Editing a nanobody against a sea star lectin domain

The target is a C-type lectin domain-containing protein from Patiria miniata, or possibly one domain of it.

Target sequence: MRFFLKLILISAWLGIIPQSSQVNALCSTPYCPPPWLAFQGHCYQWVDKQMSWMDAERHCQMLSHPGKMVHLASIHSEEEDEFISDYVKEASGNPSNPPGYWMGYNDHQQENTFTWTDGSDSAYDNWQPREPNDSNGEDCVERHQFFNKWNDLDCSNKLTFVCKM

Starting nanobody, numbered sequentially along the chain: QVQLVESGGGLVQAGGSLRLSCAASGFTFPINYMAWYRQAPGKEREWVAAILTKNGLTKYADSVKGRFTISRDNAKNTVYLQMNSLKPEDTAVYYCYVFANEYYWGQGTQVTVSA

Here is the predicted structure of the unmutated complex.
Amino acid sequence: MRFFLKLILISAWLGIIPQSSQVNALCSTPYCPPPWLAFQGHCYQWVDKQMSWMDAERHCQMLSHPGKMVHLASIHSEEEDEFISDYVKEASGNPSNPPGYWMGYNDHQQENTFTWTDGSDSAYDNWQPREPNDSNGEDCVERHQFFNKWNDLDCSNKLTFVCKM
Amino acid sequence: QVQLVESGGGLVQAGGSLRLSCAASGFTFPINYMAWYRQAPGKEREWVAAILTKNGLTKYADSVKGRFTISRDNAKNTVYLQMNSLKPEDTAVYYCYVFANEYYWGQGTQVTVSA
Repeated sequence: MRFFLKLILISAWLGIIPQSSQVNALCSTPYCPPPWLAFQGHCYQWVDKQMSWMDAERHCQMLSHPGKMVHLASIHSEEEDEFISDYVKEASGNPSNPPGYWMGYNDHQQENTFTWTDGSDSAYDNWQPREPNDSNGEDCVERHQFFNKWNDLDCSNKLTFVCKM
Repeated sequence: QVQLVESGGGLVQAGGSLRLSCAASGFTFPINYMAWYRQAPGKEREWVAAILTKNGLTKYADSVKGRFTISRDNAKNTVYLQMNSLKPEDTAVYYCYVFANEYYWGQGTQVTVSA
């Protein structure tokens, strides 16, 4: 199926009948090596280990390769947010109540100004009602286990997490 | 030492009510939320209800909405599950669940609903 989708994408660009596999390198995004899962040009890995936010970010960065930086996942759209949520649901084997997880959103550089660790910028968010609150100290952002929305949380809490490449 | 002490389980006839309690003590980290799970014989443990300590927001599994109410006493770090209109399908071991830096489980309390 994915092989035919690449053929279709190639034909859409050229406006001609698809050719099998001949132009794969020109039109395809990089494939993700196992255990990474591909979505919209990025690779994602849910890590089923409970770590503080800082340790989780460090773990993700340690997965980096030359030219391929890895951070806690940034989330730029509803489609990406739902993809990651569905991925964690499936990977955990608990579809009715999947675990919460860390993402790269945090206010460490300036209180109440949230930024992504990968340096990306986006207008999208999915905060729970009345979040983020004005609590003091450094806050980190989770996708909440039960409410399935973004919640600011003390960074020392230990959660599973999602890395994005 | 962290302790979760559950109480309130027992035998009740269908249509009856029970109130479960879980007293949490010994936590050195703030409790972020408290919840109830249950496990029926031969089934996987399933989530029932949750309450956030920060703002008191609650959420329920579809199977218990309108029948069960989760609440807590902030001063005592105690969570309650008021279970009304009980059905034989509600028969299970009910577990207290707390997130405070890490996840903690109670030892469970048996609820048996007879026809």

Every structure here, and every verdict on whether binding rises, falls or holds, comes from computation rather than measurement.

Does serine in place of the binder's Phe99 disrupt association with the target? Yes, the predicted disruption is severe. Phe99, in the CDR3 loop, rests against the target's Asn157 and Leu159, and with serine no reliable binding arrangement emerges. A small polar side chain probably cannot cover the surface that the ring does. The starting sequence remains the working design.

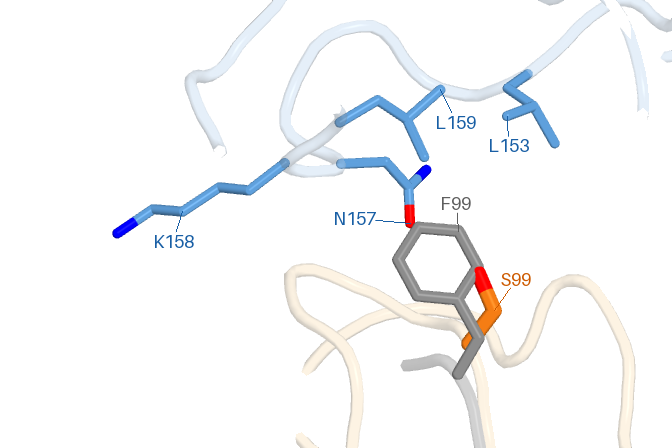
Serine in place of Phe99 near the target's Asn157 and Leu159, with the old side chain gray, the new one orange and target residues blue. These views use one predicted model apiece and draw its polar contacts as dashes; only those that persist from model to model count as bonds in the text.

What would you expect from tryptophan in place of the binder's Tyr33, in CDR1? Expect stronger binding, by the prediction. Tyrosine lies against the target's His144 and Phe146 and hydrogen-bonds to Gln145, whereas tryptophan lies against Gln145 and Phe146. Elsewhere, the binder's Tyr37 loses its packing on Phe146, its Leu52 leaves His144, and its Tyr97 stops bonding to Gln145. The broader ring may fit well enough to outweigh these losses, though the contacts alone do not explain the gain. Trp33 joins the working design.

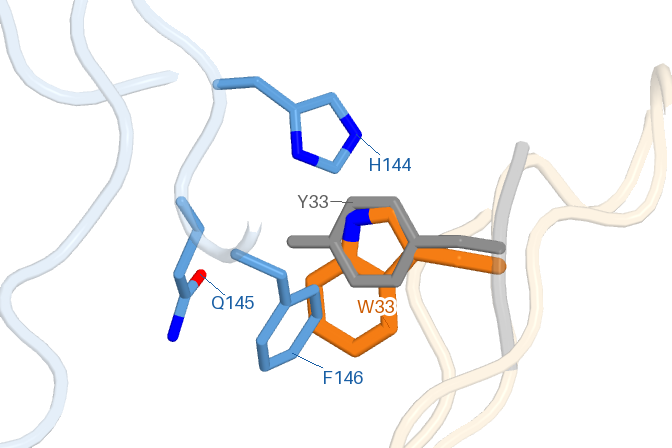
Tryptophan in place of Tyr33, beside the target's His144, Gln145 and Phe146.

True or false: glycine in place of Leu52 and aspartate in place of Thr58, both in CDR2, would cost the binder some binding. True, and the predicted loss is large. Leu52 presses against the target's Phe147, which Thr58 only grazes, and the variant cannot be placed with confidence. Stripping a hydrophobic side chain from beside an aromatic ring is a plausible cause, but the new charge may also matter. Neither edit is kept.

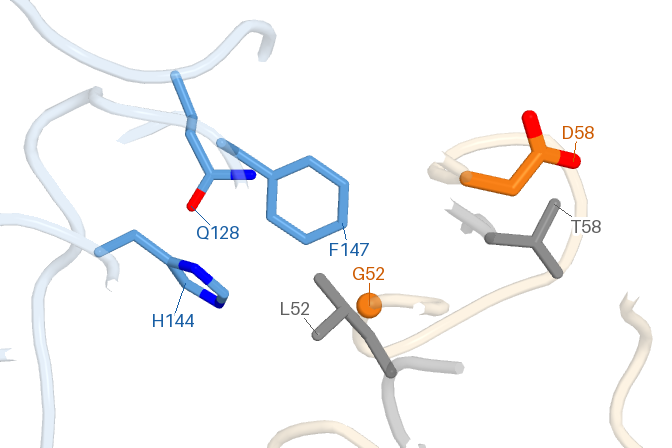
Glycine in place of Leu52 and aspartate in place of Thr58, with the target's Gln128, His144 and Phe147.

Does tyrosine in place of the binder's Trp33, together with valine in place of its Glu102, disrupt association? Yes, association is predicted to weaken. Tyrosine recovers its original contacts, the binder's Leu52 returns to the target's His144, and its Tyr97 engages the target's Gln145 and Phe146. In CDR3, valine still touches the target's Lys158 but cannot form glutamate's salt bridge. Tyrosine has already fared worse than tryptophan, so the cost of losing that bridge is unclear. The working design stands.

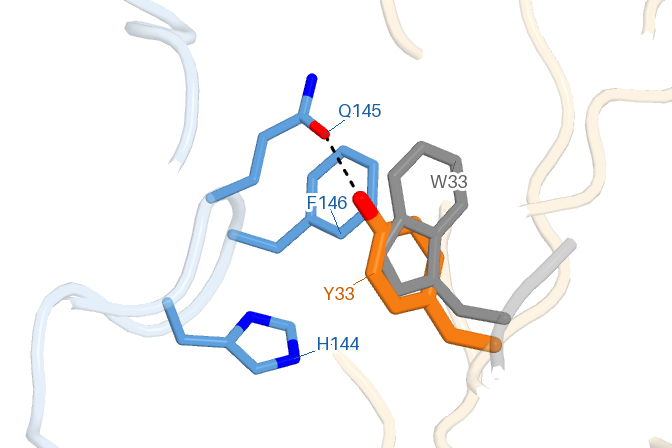
Tyrosine in place of Trp33, next to the target's His144, Gln145 and Phe146.

What would you expect if glutamate were put in place of the binder's Tyr103? Expect much weaker binding in the model. This CDR3 tyrosine leans on the target's Gln50, which glutamate hardly reaches. The binder's Trp33 and Leu52 both gain contact with the target's His144, without rescuing the variant. The broad ring seems to offer packing that a flexible, charged side chain cannot, and Tyr103 stays.

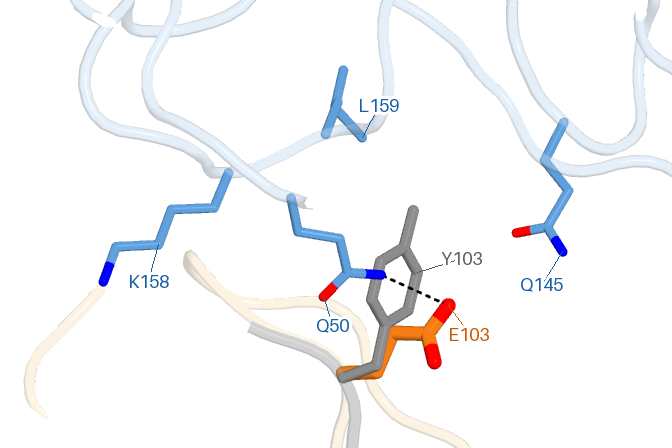
Glutamate in place of Tyr103, with the target's Gln50, Gln145, Lys158 and Leu159.

True or false: glutamate in place of Phe29 and histidine in place of Tyr103 would cost the binder some binding. True, a great deal is predicted to be lost. Phe29, in CDR1, brushes the target's Ser156, while glutamate finds no lasting partner. Histidine keeps the packing on the target's Gln50 and adds a hydrogen bond to the backbone of its Lys158, but the binder's Tyr37 loses its bond to the target's Gln145. These modest shifts do not readily explain so large a drop, and neither edit can be singled out. Both are discarded.

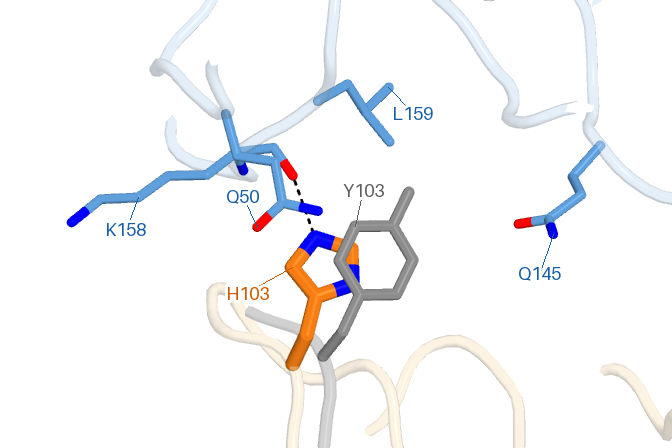
Histidine in place of Tyr103, with the target's Gln50, Gln145, Lys158 and Leu159.

Does methionine in place of the binder's Ala100 disrupt association? Yes, badly, according to the prediction. Alanine makes only glancing contact with the target's Asn157, yet methionine leaves the complex without a dependable structure. The position lies between the binder's Phe99 and Asn101, whose backbone bonds to the target's Asn157 and Lys158, so extra bulk might unsettle an important stretch of CDR3. Alanine remains.

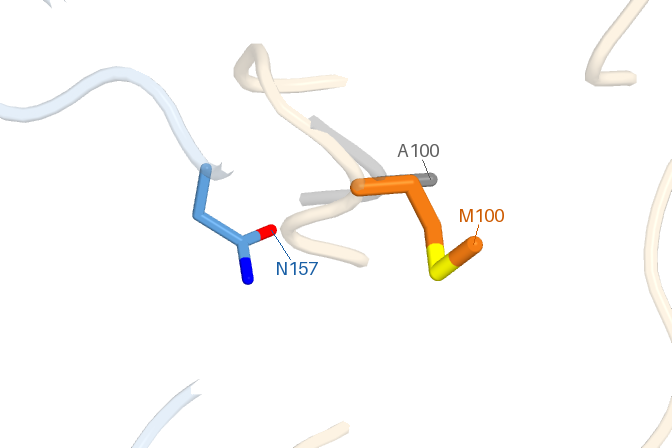
Methionine in place of Ala100, near the target's Asn157.

What would you expect from methionine in place of the binder's Asn32? Expect a steep fall in predicted binding. This CDR1 asparagine hydrogen-bonds to the target's Asn157, and with methionine the binder settles into no clear position. Methionine is longer and lacks the amide that donates and accepts hydrogen bonds, so it is probably a poor partner here. The edit is dropped.

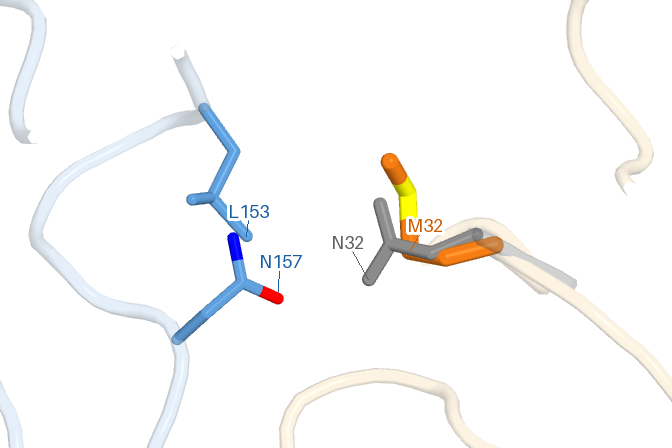
Methionine in place of Asn32, beside the target's Leu153 and Asn157.

True or false: arginine in place of Ala100 would cost the binder some binding. True, the computed loss is heavy. Where alanine skims the target's Asn157, arginine yields no trustworthy complex. A charged side chain fares poorly just as a hydrophobic one does, which points to size as the shared problem. The working design is unchanged.

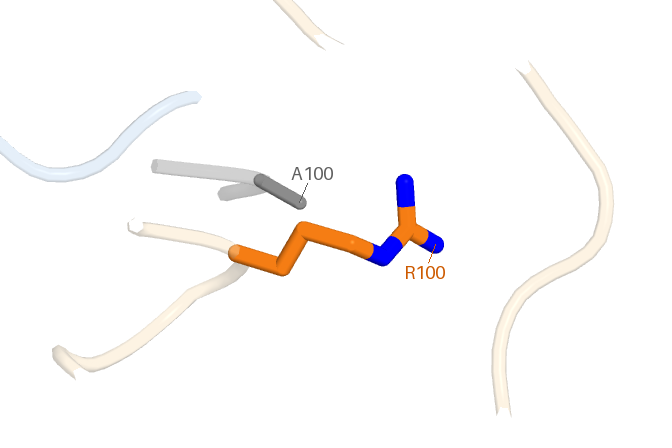
Arginine in place of Ala100, laid onto the earlier design's pose, with no target residue close enough to draw.

Does valine in place of the binder's Asn32 disrupt association? Yes, it is predicted to weaken sharply. Valine cannot supply the side-chain hydrogen bond to the target's Asn157, and the binding arrangement becomes uncertain. Since valine is compact, methionine's length is unlikely to be the whole story, and the missing polar group is a better suspect. Asn32 is retained.

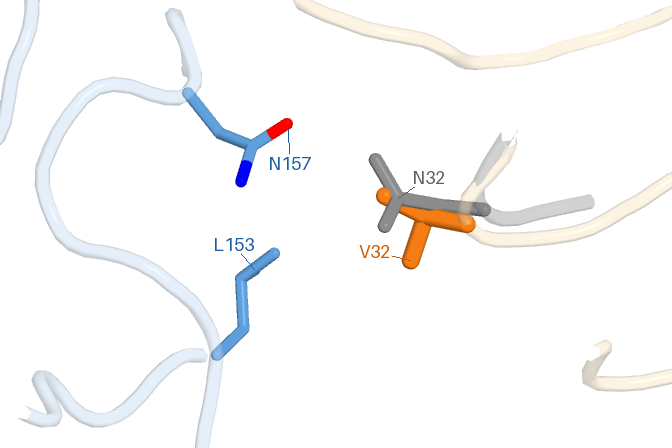
Valine in place of Asn32, beside the target's Leu153 and Asn157.

What would you expect with isoleucine in place of the binder's Trp33? Expect weaker binding, as modelled. Isoleucine holds on to the target's Phe146 but gives up Gln145. Around it, the binder's Tyr37, Leu52 and Tyr97 regain the contacts they lost when tryptophan arrived, yet the variant still falls behind. This suggests that a wide, flat ring is worth more here than those neighboring contacts. Trp33 stays.

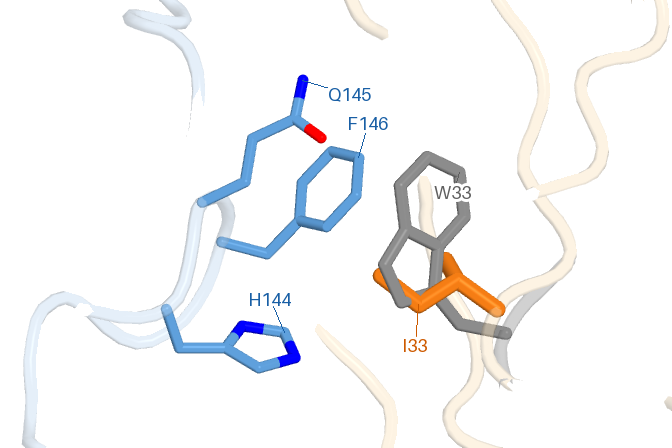
Isoleucine in place of Trp33, with the target's His144, Gln145 and Phe146.

True or false: methionine in place of Leu52 and isoleucine in place of Phe99 would cost the binder some binding. True, and by a wide predicted margin. Leucine packs against the target's Phe147 and phenylalanine against its Asn157 and Leu159, but the variant has no convincing fit. Both replacements are hydrophobic, so shape probably matters at one site at least, though we cannot say which. Neither is carried forward.

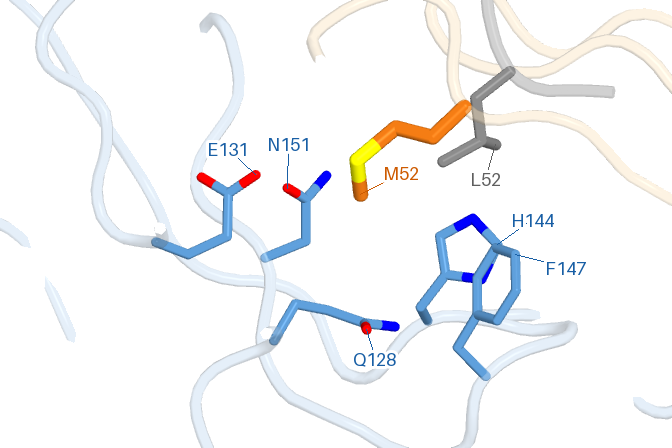
Methionine in place of Leu52, with target residues including His144, Phe147 and Asn151.

Does serine in place of the binder's Asn32, along with phenylalanine in place of its Trp33, disrupt association? Yes, predicted binding declines. Serine loses the bond to the target's Asn157 and just grazes Leu153, while phenylalanine sits against the target's His144 and Phe146 instead of Gln145 and Phe146. The binder's Leu52 also picks up His144, and its Tyr97 picks up Phe146. The drop is milder than with methionine or valine at position 32, perhaps because serine is small and polar, but the paired edit clouds that comparison. Both edits are set aside.

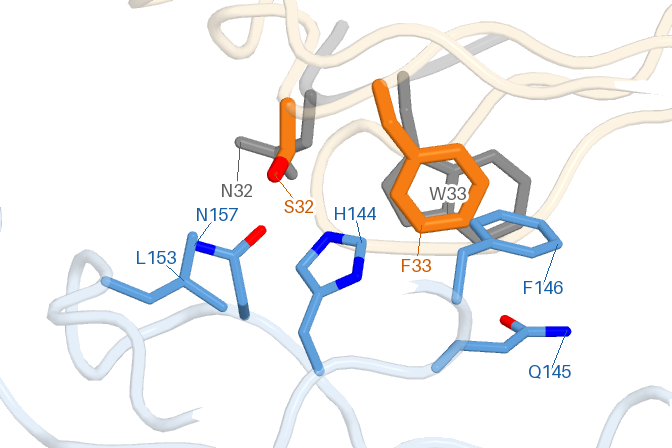
Phenylalanine in place of Trp33 and serine in place of Asn32, with the target's His144, Gln145, Phe146, Leu153 and Asn157.

What would you expect from serine in place of the binder's Thr58 and threonine in place of its Phe99? Expect far weaker predicted binding. Thr58 has only a faint contact with the target's Phe147, whereas Phe99 covers the target's Asn157 and Leu159, and without them no well-defined complex forms in the model. Losing the ring is the likelier cause, given what serine alone does at position 99, although the edits are not separated here. The working design keeps both original residues.

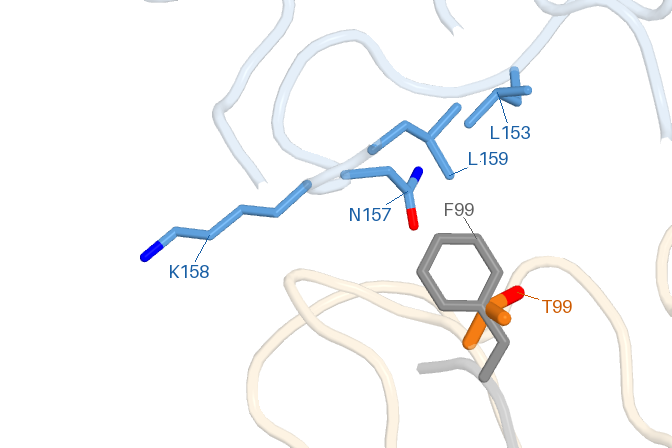
Threonine in place of Phe99, near the target's Leu153, Asn157, Lys158 and Leu159.

True or false: phenylalanine in place of Ala100 would cost the binder some binding. True, the modelled cost is large. Alanine's light touch on the target's Asn157 gives way to an unresolved binding arrangement. Flexible, charged and aromatic replacements have now all fared poorly, suggesting that the loop needs a small residue here, though the contacts do not show why. Ala100 is kept.

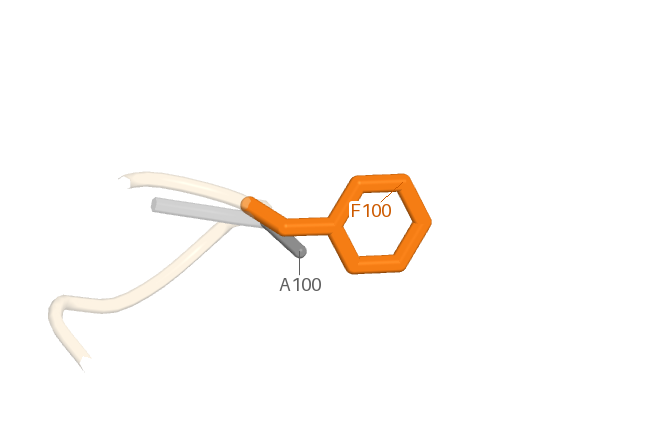
Phenylalanine in place of Ala100, with no target residue near enough to draw.

Does arginine in place of the binder's Phe29, together with aspartate in place of its Leu57, disrupt association? No, association is predicted to strengthen. Phenylalanine only brushes the target's Ser156, whereas arginine hydrogen-bonds to it. In CDR2, leucine by now scarcely meets the target's Phe147, whereas aspartate forms a salt bridge with the target's Arg130. Each edit trades a marginal hydrophobic contact for a matched polar one, which plausibly explains the gain, though neither can be credited alone. Both enter the working design.

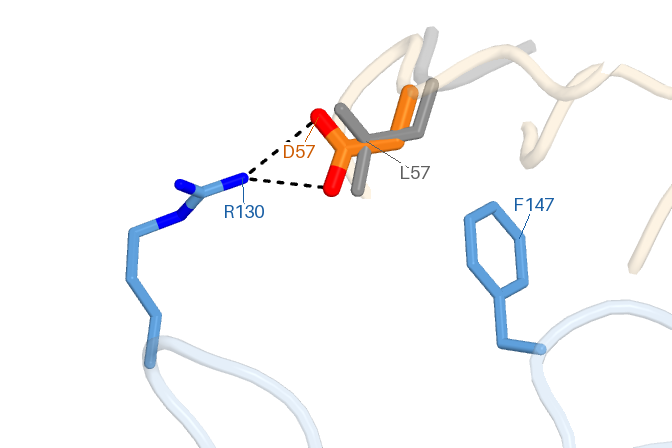
Aspartate in place of Leu57, with the target's Arg130 and Phe147.

The best design overall therefore carries Arg29, Trp33 and Asp57. It is predicted to bind far better than the start, with a confidently modelled interface.

Final sequence: QVQLVESGGGLVQAGGSLRLSCAASGFTRPINWMAWYRQAPGKEREWVAAILTKNGDTKYADSVKGRFTISRDNAKNTVYLQMNSLKPEDTAVYYCYVFANEYYWGQGTQVTVSA

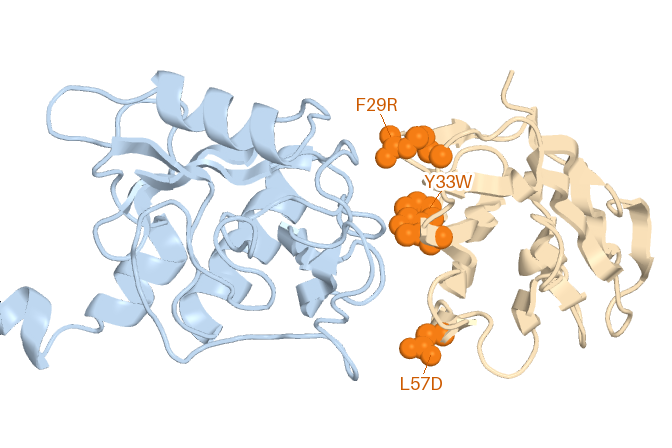
The whole final complex, with the target pale blue, the binder pale orange and the side chains that differ from the start as orange spheres.

So what does this target want from a binder? The predictions favor hydrophobic cover for its Phe146 and Phe147. The binder's Trp33, Ala35, Tyr37, Trp47 and Ala50 surround the first, while its Leu52 and Lys59 lie against the second, and tryptophan is the best residue tried at position 33. Along the target's Asn157 to Leu159, they favor a binder with an amide at 32, an aromatic ring at 99, a small residue at 100 and the backbone bonds of Asn101, with Tyr103 nearby on the target's Gln50.

The favored design also pairs polar groups: the binder's Arg29 with the target's Ser156, Asp57 with Arg130, Glu102 with Lys158, and Lys54 with Glu131 and Asp152. None of these pairs is tested in isolation. The predictions argue against bulk at binder position 100, hydrophobic replacements at 32, a small polar residue at 99 and glutamate at 103, and they give reason for caution about changing Leu52.